# Design review: a minibinder against a putative phage-related repressor

The target is a putative bacteriophage-related transcriptional repressor from Aurantimonadaceae, possibly a single domain of it.

Target sequence: MAPVYAEKLGIDPGWLLYGEEQRERQPIDVPLVSWVSAGKLQQSEGVTPAQIETFVPVSNLPRGDWIALTVAGDSMNRIAPEGSIIIVNRADDALLNDRFYVFAAAGGEATFKQWRSDPRPMLRPYSTNLDHLAIPAAADEYYVVGRVRRIITDV

Starting binder sequence: MISKKKKKIKELIKILEIILDEYEKFNPEQAKHLKRIFNKKKSKAKFDSEEEEKEFLEFMYSILVDMYWDVDDPKMKKKLEKLRKKIEEVEAIQ

The predicted pose of the binder on its target:
């Protein structure tokens, strides 16, 4: 059984032995999931062991419900080239203009885009490849999986 | 036979080309890029189906929003808002 991020943090032996100061220095194991699994996550459900491909150790994360995904394609390459790992807080679903999120369509497919509220609600690609089209958000076909708060890129 | 929507789309193309020329004064490098991809898409367009018409309108909207998100000039913003409304009106034709 794989621990969820919040549960591991709360009951991790390192937490009990070293206290808050030492906990902040230890990496947190963030579950890496597929885009398909991310699209199926519900707000009230945690990540199951079957959904976890591996763990990504990440330091200095604030409290949250963290997952990781690997960027595929070039629709977000101005901030996250293909192969980058994005670290997503599922507890943060407030849509702020110019911020970055993972969204899920009603059919279950997840996508990484910038939120734009002007001139109308849109999921914006953030790419040097201008062939990517902005996606209308007002169709009631999308929900927020979480806000992207960290991007890890190997150069 | 040219559909009503196809004729309106051709009118929108002319308006967008004028706006792209005006946009060049604000961002020459992006204007050159947007003109290039627009001209490439335009040269392949035949408008033979409702699906192609819808796709082209969505493409024009994406060109528009890229300029809209880049420019701060109030006069240019107003021109972009006018084009946006025209595209939305054509999208609604059935």
């Amino acid at each position: 059984m794989a621990p969820v991020y919040a549960e591991k943090l709360g009951i991790d032996p390192g937490w009990l032995l070293y206290g808050e100061e030492q906990r902040e220095r230890q990496p947190i194991d963030v579950p890496l999931v597929s885009w398909v699994s991310a699209g199926k996550l519900q707000q009230s459900e945690g990540v199951t062991p079957a959904q976890i491909e591996t763990f990504v150790p990440v330091s200095n994360l604030p409290r949250g419900d963290w997952i990781a995904l690997t960027v595929a394609g070039d629709s977000m390459n101005r901030i996250a080239p293909e192969g980058s790992i994005i670290i997503v807080n599922r507890a943060d679903d407030a849509l702020l203009n110019d911020r970055f999120y993972v969204f899920a369509a009603a059919g279950g497919e997840a996508t990484f885009k910038q939120w734009r509220s002007d001139p109308r609600p849109m999921l914006r690609p953030y790419s040097t490849n201008l062939d990517h089209l902005a996606i209308p958000a007002a169709a009631d076909e999308y929900y927020v999986v979480g806000r992207v708060r960290r991007i890890i890129t190997d150069v | 036979m040219i559909s009503k929507k196809k004729k309106k789309i051709k009118e929108l193309i002319k308006i967008l080309e004028i706006i792209l020329d005006e946009y060049e004064k604000f961002n020459p490098e992006q204007a050159k890029h947007l003109k290039r991809i627009f001209n490439k898409k335009k040269s392949k367009a035949k408008f033979d189906s409702e699906e192609e018409e819808k796709e082209f309108l969505e493409f024009m909207y994406s060109i528009l929003v890229d300029m809209y998100w880049d420019v701060d000039d109030p006069k240019m913003k107003k021109k972009l808002e006018k084009l946006r409304k025209k595209i939305e009106e054509v999208e609604a034709i059935q």

All structures and binding effects described here are computed; none has been measured, so read them as predictions and not as experimental results.

## Step 1: Y61E/W69H

Both edits fall on the binder's helix 3. In the starting design, Y61 packs on the target's R120 and M122 and hydrogen bonds to R120. W69 lies against the target's R116, P119, R124 and A134, and its side chain hydrogen bonds to the backbone of D118. The edits put an acid at 61 and a smaller, polar ring at 69.

The pair is predicted to weaken binding, so the starting design remains the running best. The model does not place either new side chain with confidence, so no replacement contacts can be described. Losing two aromatic side chains at once probably costs packing, but the result cannot be divided between the two edits.

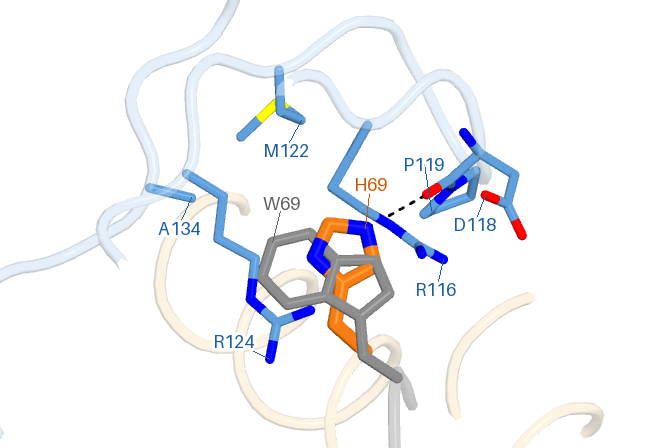
Close-up of W69H, with the old side chain in gray, the new one in orange and the target's R116, D118, P119, M122, R124 and A134 in blue. Only one of the repeated predictions is pictured each time, with dashes for its possible hydrogen bonds; only those that persist from model to model count as bonds in the text.

## Step 2: W69L

Here W69 changes alone. The tryptophan still has the contacts given in step 1: packing on the target's R116, P119, R124 and A134, plus the hydrogen bond to the backbone of D118. Leucine is also hydrophobic, but it is smaller, has no aromatic ring and cannot hydrogen bond through its side chain.

Predicted affinity decreases, and W69 stays. The modelled position of L69 is too uncertain to say what it touches. The likely reason is that greasiness alone does not replace a large aromatic side chain that also has a polar group.

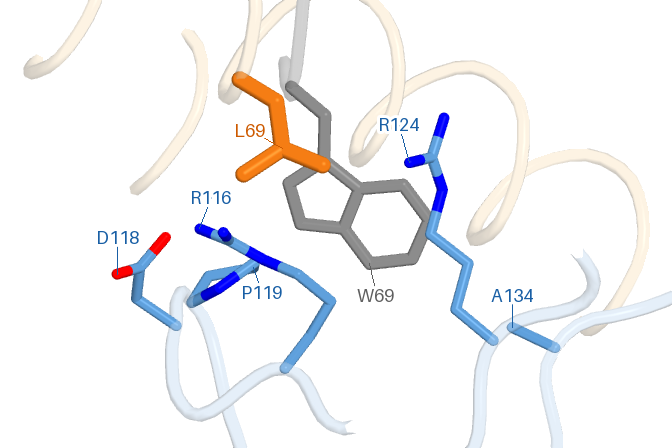
Close-up of W69L beside the target's R116, D118, P119, R124 and A134.

## Step 3: D66E

D66 sits on helix 3 of the binder, between the contact residues V65 and W69, and has no steady contact with the target itself. The edit keeps the negative charge and lengthens the side chain by one carbon.

The calculation strongly favors this edit, with a large gain in predicted affinity, and D66E joins the running best. E66 now makes light contact with the target's H132, L133 and A134, while the binder's Y61 loses its hydrogen bond to R120. The longer side chain may help by reaching a surface that aspartate does not, though such slight contacts hardly account for so large a change.

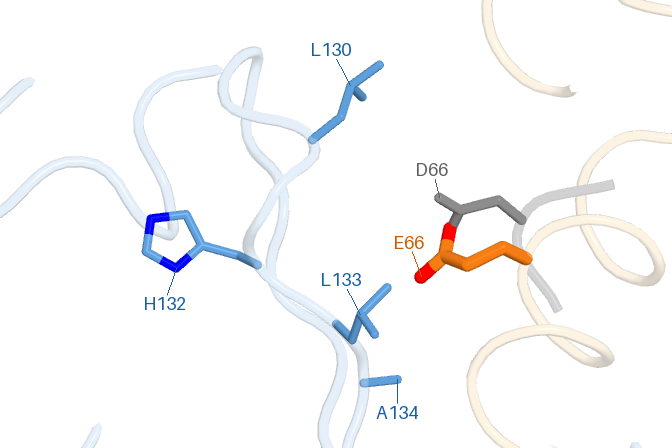
Close-up of D66E near the target's L130, H132, L133 and A134.

## Step 4: F59I/Y68R

These two edits are also on helix 3. In the running best, F59 packs on the target's L133, and Y68 packs on the target's D118 and P119. One edit exchanges an aromatic ring for a smaller aliphatic side chain; the other exchanges a ring for a positive charge.

The pair is expected to leave affinity about where it was, and neither edit is carried forward. I59 has no steady contact with the target, whereas R68 forms a salt bridge with D118 and still packs on P119. The new charge pairing may offset the lost hydrophobic contact, but with both edits made together that remains a guess.

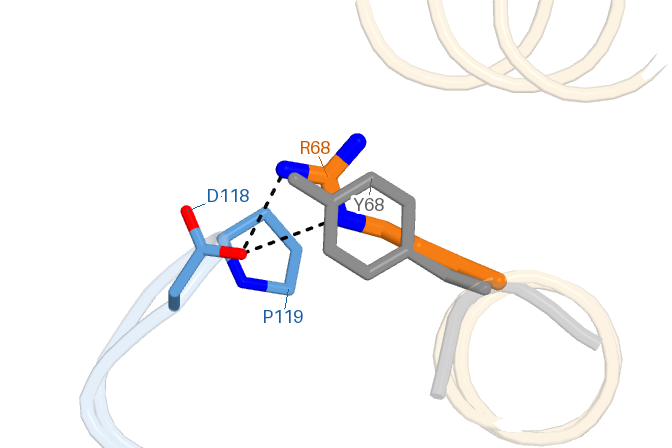
Close-up of Y68R facing the target's D118 and P119.

## Step 5: R84E

R84 is on the binder's helix 4, where it packs on the target's P119. Replacing it with glutamate reverses the charge while keeping a fairly long side chain.

The edit is disfavored by the calculation, and the running best keeps R84. E84 still packs on P119, and the binder's Y61 gains a hydrogen bond to the backbone of the target's R120. Nothing in these contacts explains the drop: the packing persists and a polar contact is added.

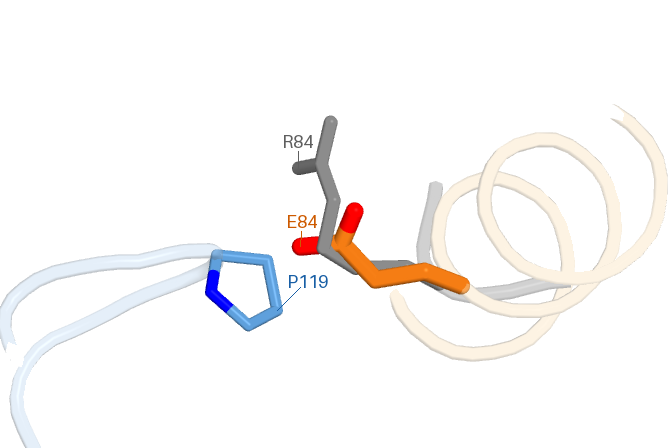
Close-up of R84E against the target's P119.

## Step 6: Y61M

Back on helix 3, Y61 now packs on the target's P119, R120 and M122, without the hydrogen bond to R120 that it had in the starting design. Methionine gives up the ring and hydroxyl for a flexible, hydrophobic chain.

Y61M is expected to be a stronger binder, and it enters the running best. M61 keeps its packing on R120 and M122 but not on P119. Elsewhere, the binder's E88 gains a salt bridge with the target's R120, while H33 no longer packs on D131. A flexible nonpolar side chain may simply suit this surface better than a rigid ring.

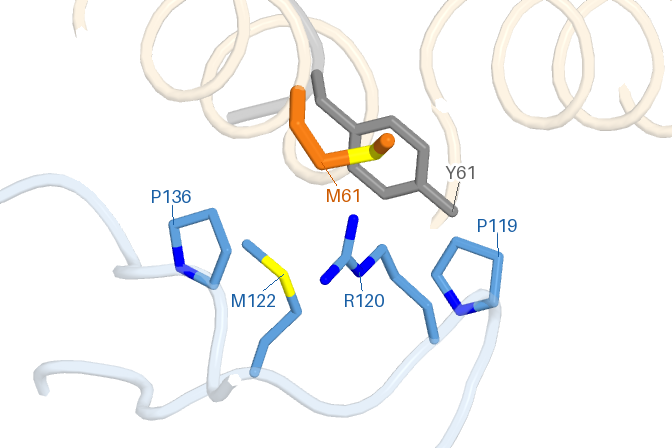
Close-up of Y61M with the target's P119, R120, M122 and P136.

## Step 7: W69E

W69 now packs on the target's R116, M122, R124 and A134, and its side chain still hydrogen bonds to the backbone of D118. Glutamate removes the ring and brings a negative charge close to two target arginines, R116 and R124.

A large loss in affinity is predicted, and the running best retains tryptophan. E69 has no confident modelled position, so there is no evidence that it pairs with either arginine. Opposite charge nearby does not seem to make up for the lost aromatic surface.

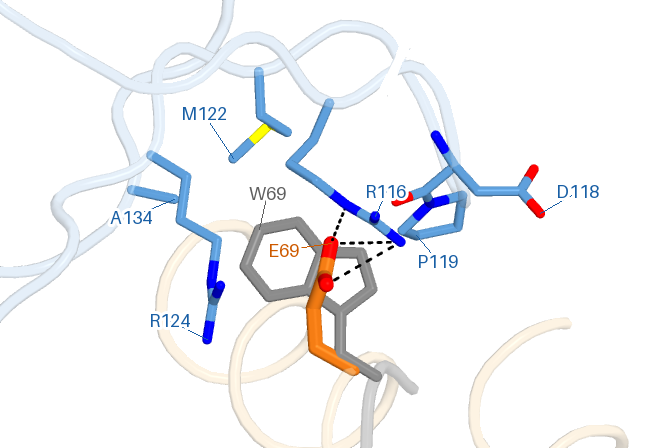
Close-up of W69E among the target's R116, D118, P119, M122, R124 and A134.

## Step 8: E58N/K86M

E58, on helix 3, packs on the target's P136. K86, on helix 4, has no steady contact with the target. The first edit replaces an acid with a shorter, neutral polar residue; the second replaces a positive charge with a hydrophobic side chain.

Together they are predicted to strengthen binding, and both are carried forward. N58 still packs on P136, and M86 still has no steady target contact. The binder's E91 loses its salt bridge with the target's R120. The contacts do not show where the gain comes from, and neither edit can be credited alone.

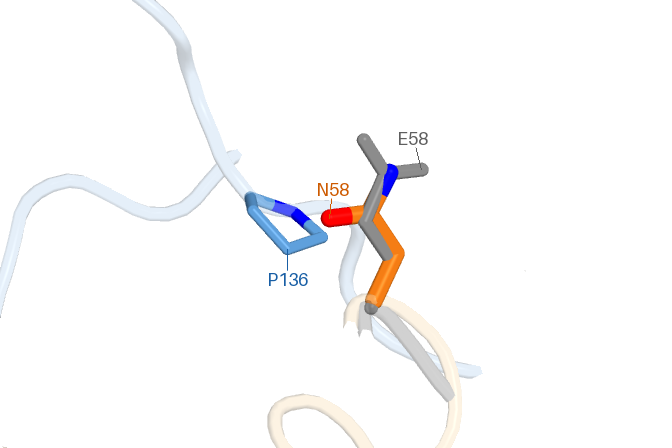
Close-up of E58N at the target's P136.

## Step 9: R84E

The edit from step 5 returns on a changed background. R84 now packs on the target's R120 as well as P119, so the charge reversal puts an acid beside an arginine.

This time there is no real change in predicted affinity, and R84 is kept. E84 packs on P119 and forms a salt bridge with R120, and the binder's E91 also regains a salt bridge with R120. Meanwhile M61 stops packing on the target's M122. The new charge pairing may be balanced by that lost hydrophobic contact.

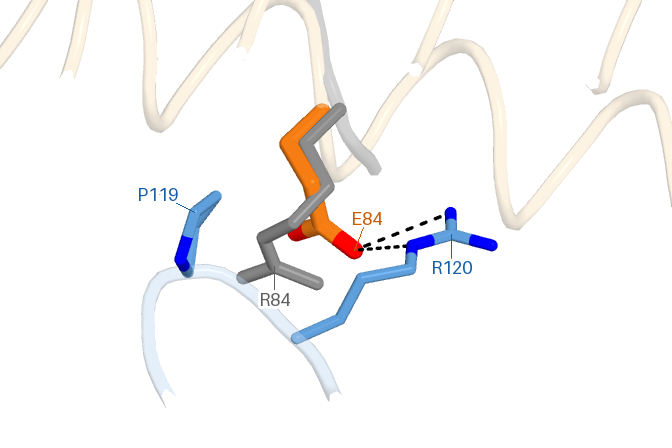
Close-up of R84E by the target's P119 and R120.

## Step 10: M61Y

This edit reverses step 6 in the newer background. M61 packs on the target's R120, M122 and P136, and tyrosine would restore the ring and hydroxyl at that position.

Tyrosine is expected to reduce affinity by a wide margin, so methionine remains. Y61 packs on P119, R120 and M122 but not P136. E91 gains a salt bridge with the target's R120, and Q30 packs on L130. Against that, K54 loses its salt bridge with the target's E141, Y68 no longer packs on D118, and R84 no longer packs on R120. The bulkier, stiffer ring may disturb the surrounding contacts, which would be consistent with the gain in step 6.

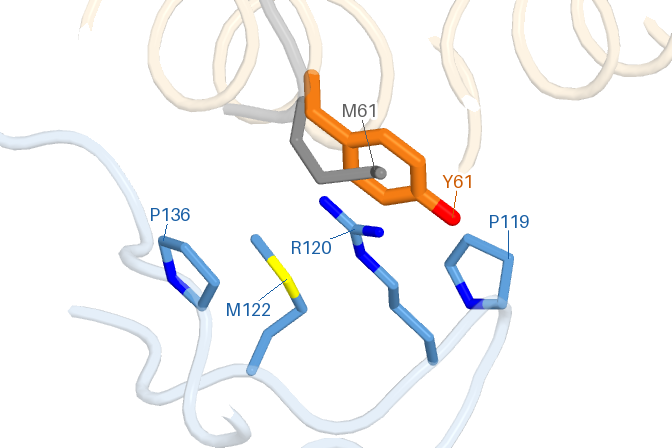
Close-up of M61Y with the target's P119, R120, M122 and P136.

## Step 11: E88A

E88 is on the binder's helix 4, and in the running best it only grazes the target's R120. Alanine removes both the charge and most of the side chain.

Predicted affinity is essentially unchanged, and E88 is retained. A88 has no steady contact with the target. So slight a contact probably contributed little, even with opposite charges close together.

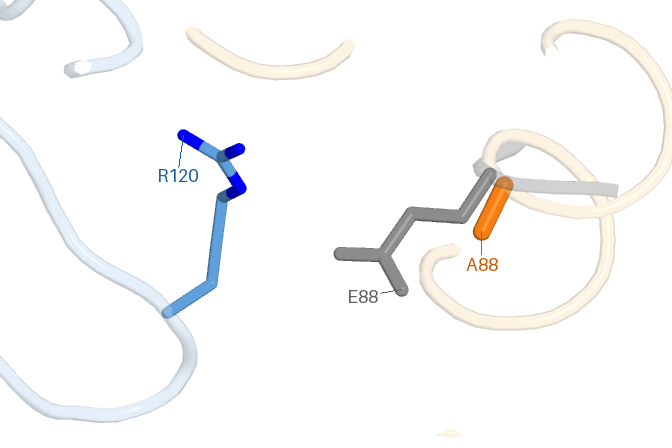
Close-up of E88A near the target's R120.

## Step 12: E66Q

E66, the residue introduced in step 3, now packs on the target's L133. Glutamine is nearly the same size but carries no charge.

The calculation rates this as a weaker binder, and glutamate stays. Q66 touches the target's H132 and L133 only lightly, although the binder's E91 gains a salt bridge with R120. The negative charge at 66 may matter as well as the length, but no contact shows what that charge would be pairing with.

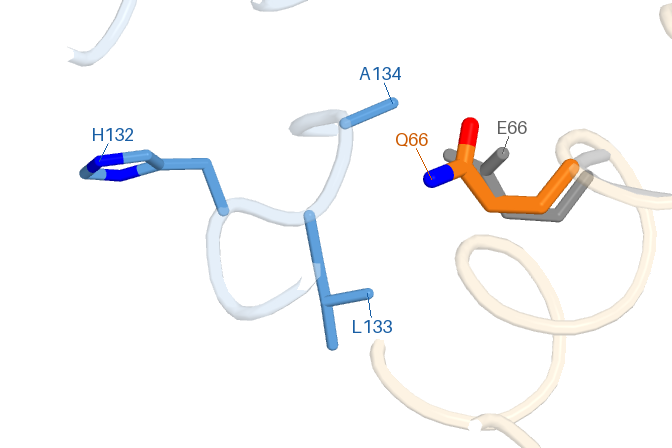
Close-up of E66Q with the target's H132, L133 and A134.

## Step 13: W69F

Of the edits tried at W69, this one stays closest to the original. The tryptophan packs on the target's R116, M122, R124 and A134 and hydrogen bonds to the backbone of D118. Phenylalanine keeps an aromatic ring, but it is smaller and its side chain cannot hydrogen bond.

Predicted affinity falls sharply, and W69 is kept. F69 packs only on R116 and R124, losing M122, A134 and the hydrogen bond to D118. The binder's R84 also stops packing on R120, while E91 gains a salt bridge with it. An aromatic ring alone seems insufficient here; size and the polar group probably both count.

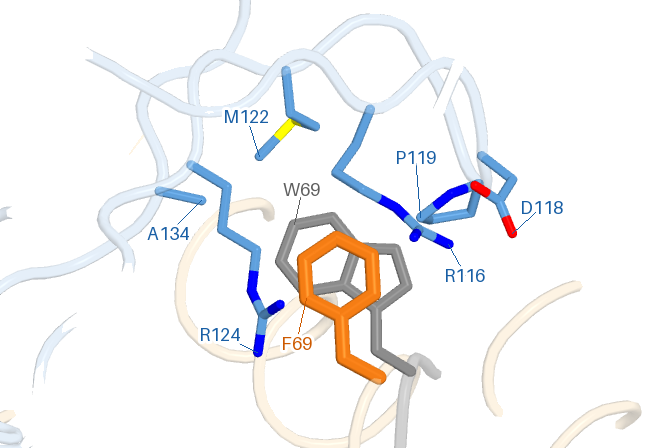
Close-up of W69F with the target's R116, D118, P119, M122, R124 and A134.

## Step 14: H33R/R84E

H33, on the binder's helix 2, packs on the target's L130 and its side chain hydrogen bonds to that residue's backbone. R84, on helix 4, packs on P119 and R120. The edits put a longer, positively charged side chain at 33 and reverse the charge at 84.

The pair is predicted to bind far more weakly, and neither edit is kept. R33 still packs on L130 but lacks the hydrogen bond. E84 packs on P119 and forms a salt bridge with R120, as does E91, while M61 loses its packing on M122 and P136. Because R84E alone made little difference on this same background in step 9, H33R is the likelier cause, perhaps through that lost hydrogen bond.

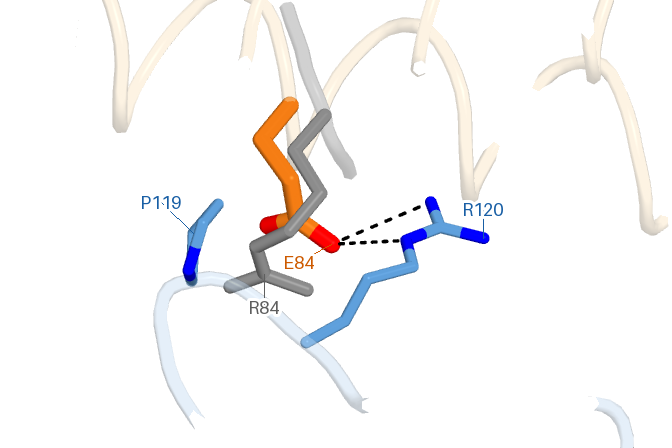
Close-up of R84E, from the H33R/R84E pair, at the target's P119 and R120.

## Step 15: M61F/Y68F

Both positions are on helix 3. M61 packs on the target's R120, M122 and P136; Y68 packs on D118 and P119. The first edit brings in an aromatic ring without a hydroxyl, and the second removes a hydroxyl from an existing ring.

The double edit is predicted to weaken binding, so the running best is unchanged. F61 packs on P119, R120 and M122, again without P136, while F68 keeps the contacts of Y68. R84 loses its packing on R120, and E91 gains a salt bridge there. A rigid ring at 61 may again be the poorer fit, but a cost from Y68F cannot be excluded.

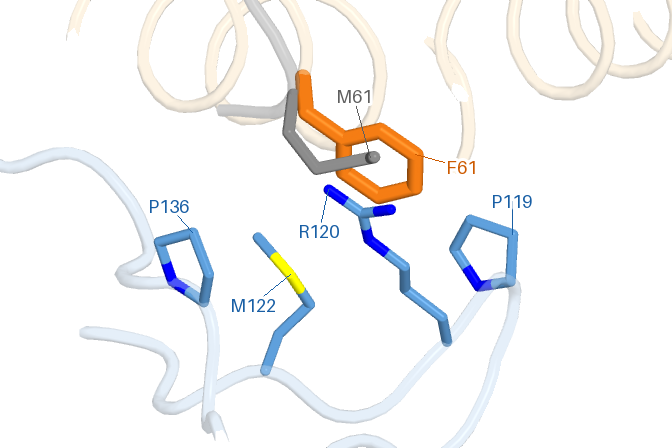
Close-up of M61F with the target's P119, R120, M122 and P136.

## Step 16: F59E

F59, on helix 3, packs on the target's L133. Glutamate replaces that hydrophobic ring with a charged, flexible side chain.

The calculation sees little difference, and F59 remains. E59 touches L133 only lightly, while the binder's W69 adds packing on the target's P119. The contact at 59 may be marginal, or the extra tryptophan packing may compensate for it.

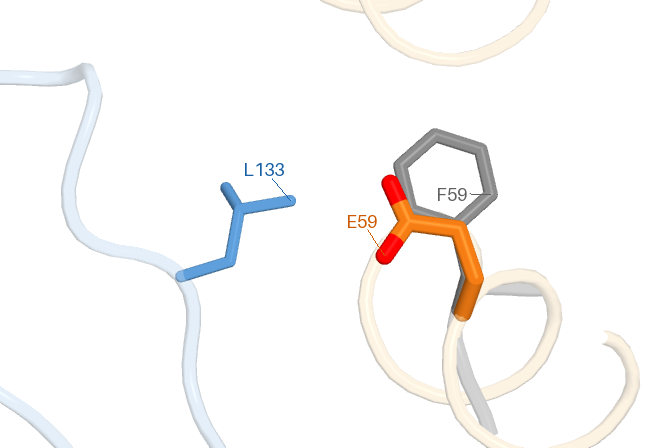
Close-up of F59E beside the target's L133.

## The resulting design

The best design overall is the starting binder with E58N, Y61M, D66E and K86M. Its predicted affinity is far higher than that of the starting design, and its interface is modelled with confidence.

Final binder sequence: MISKKKKKIKELIKILEIILDEYEKFNPEQAKHLKRIFNKKKSKAKFDSEEEEKEFLNFMMSILVEMYWDVDDPKMKKKLEKLRKMIEEVEAIQ

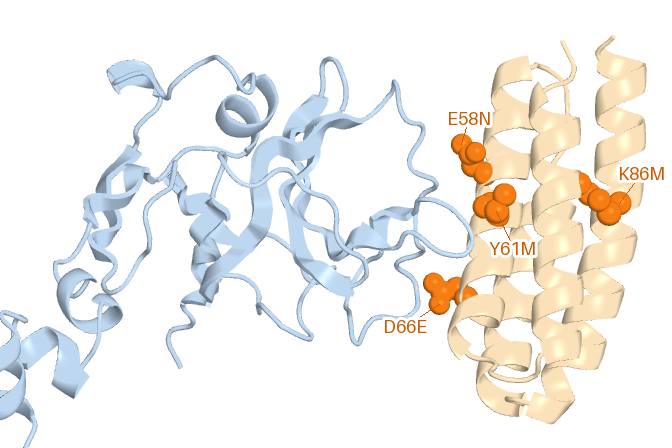
The whole final complex, with the target in pale blue, the binder in pale orange and the side chains that differ from the start as orange spheres.

## What this target wants from a binder

The predictions favor a binder whose third helix carries most of the interface, with W69 at its heart. The target's R116, M122, R124 and A134 call for a large aromatic side chain there, one that can also hydrogen bond to the backbone of D118. Leucine, phenylalanine and glutamate all fared worse alone, as did histidine within a pair.

At 61, beside the target's R120, M122 and P136, a flexible hydrophobic residue is favored. Methionine outperformed tyrosine in both directions, and phenylalanine did poorly in a pair. At 66, near L133, the calculation prefers a side chain that is both long and negatively charged: aspartate and glutamine each ranked below glutamate.

On helix 2, H33 is best kept for its hydrogen bond to the backbone of L130, although arginine there was tested only alongside R84E. Asparagine at 58 and methionine at 86 are worth keeping together, since their separate effects are unknown.

Other positions look more forgiving. F59 and E88 tolerated change, and Y68R was neutral when paired with F59I. Glutamate at 84 was unfavorable in one background and neutral in another, so arginine is the safer choice. Above all, avoid trading the hydrophobic contacts at 61 and 69 for extra salt bridges with the target's R120: such bridges appeared in several designs that were predicted to bind less well.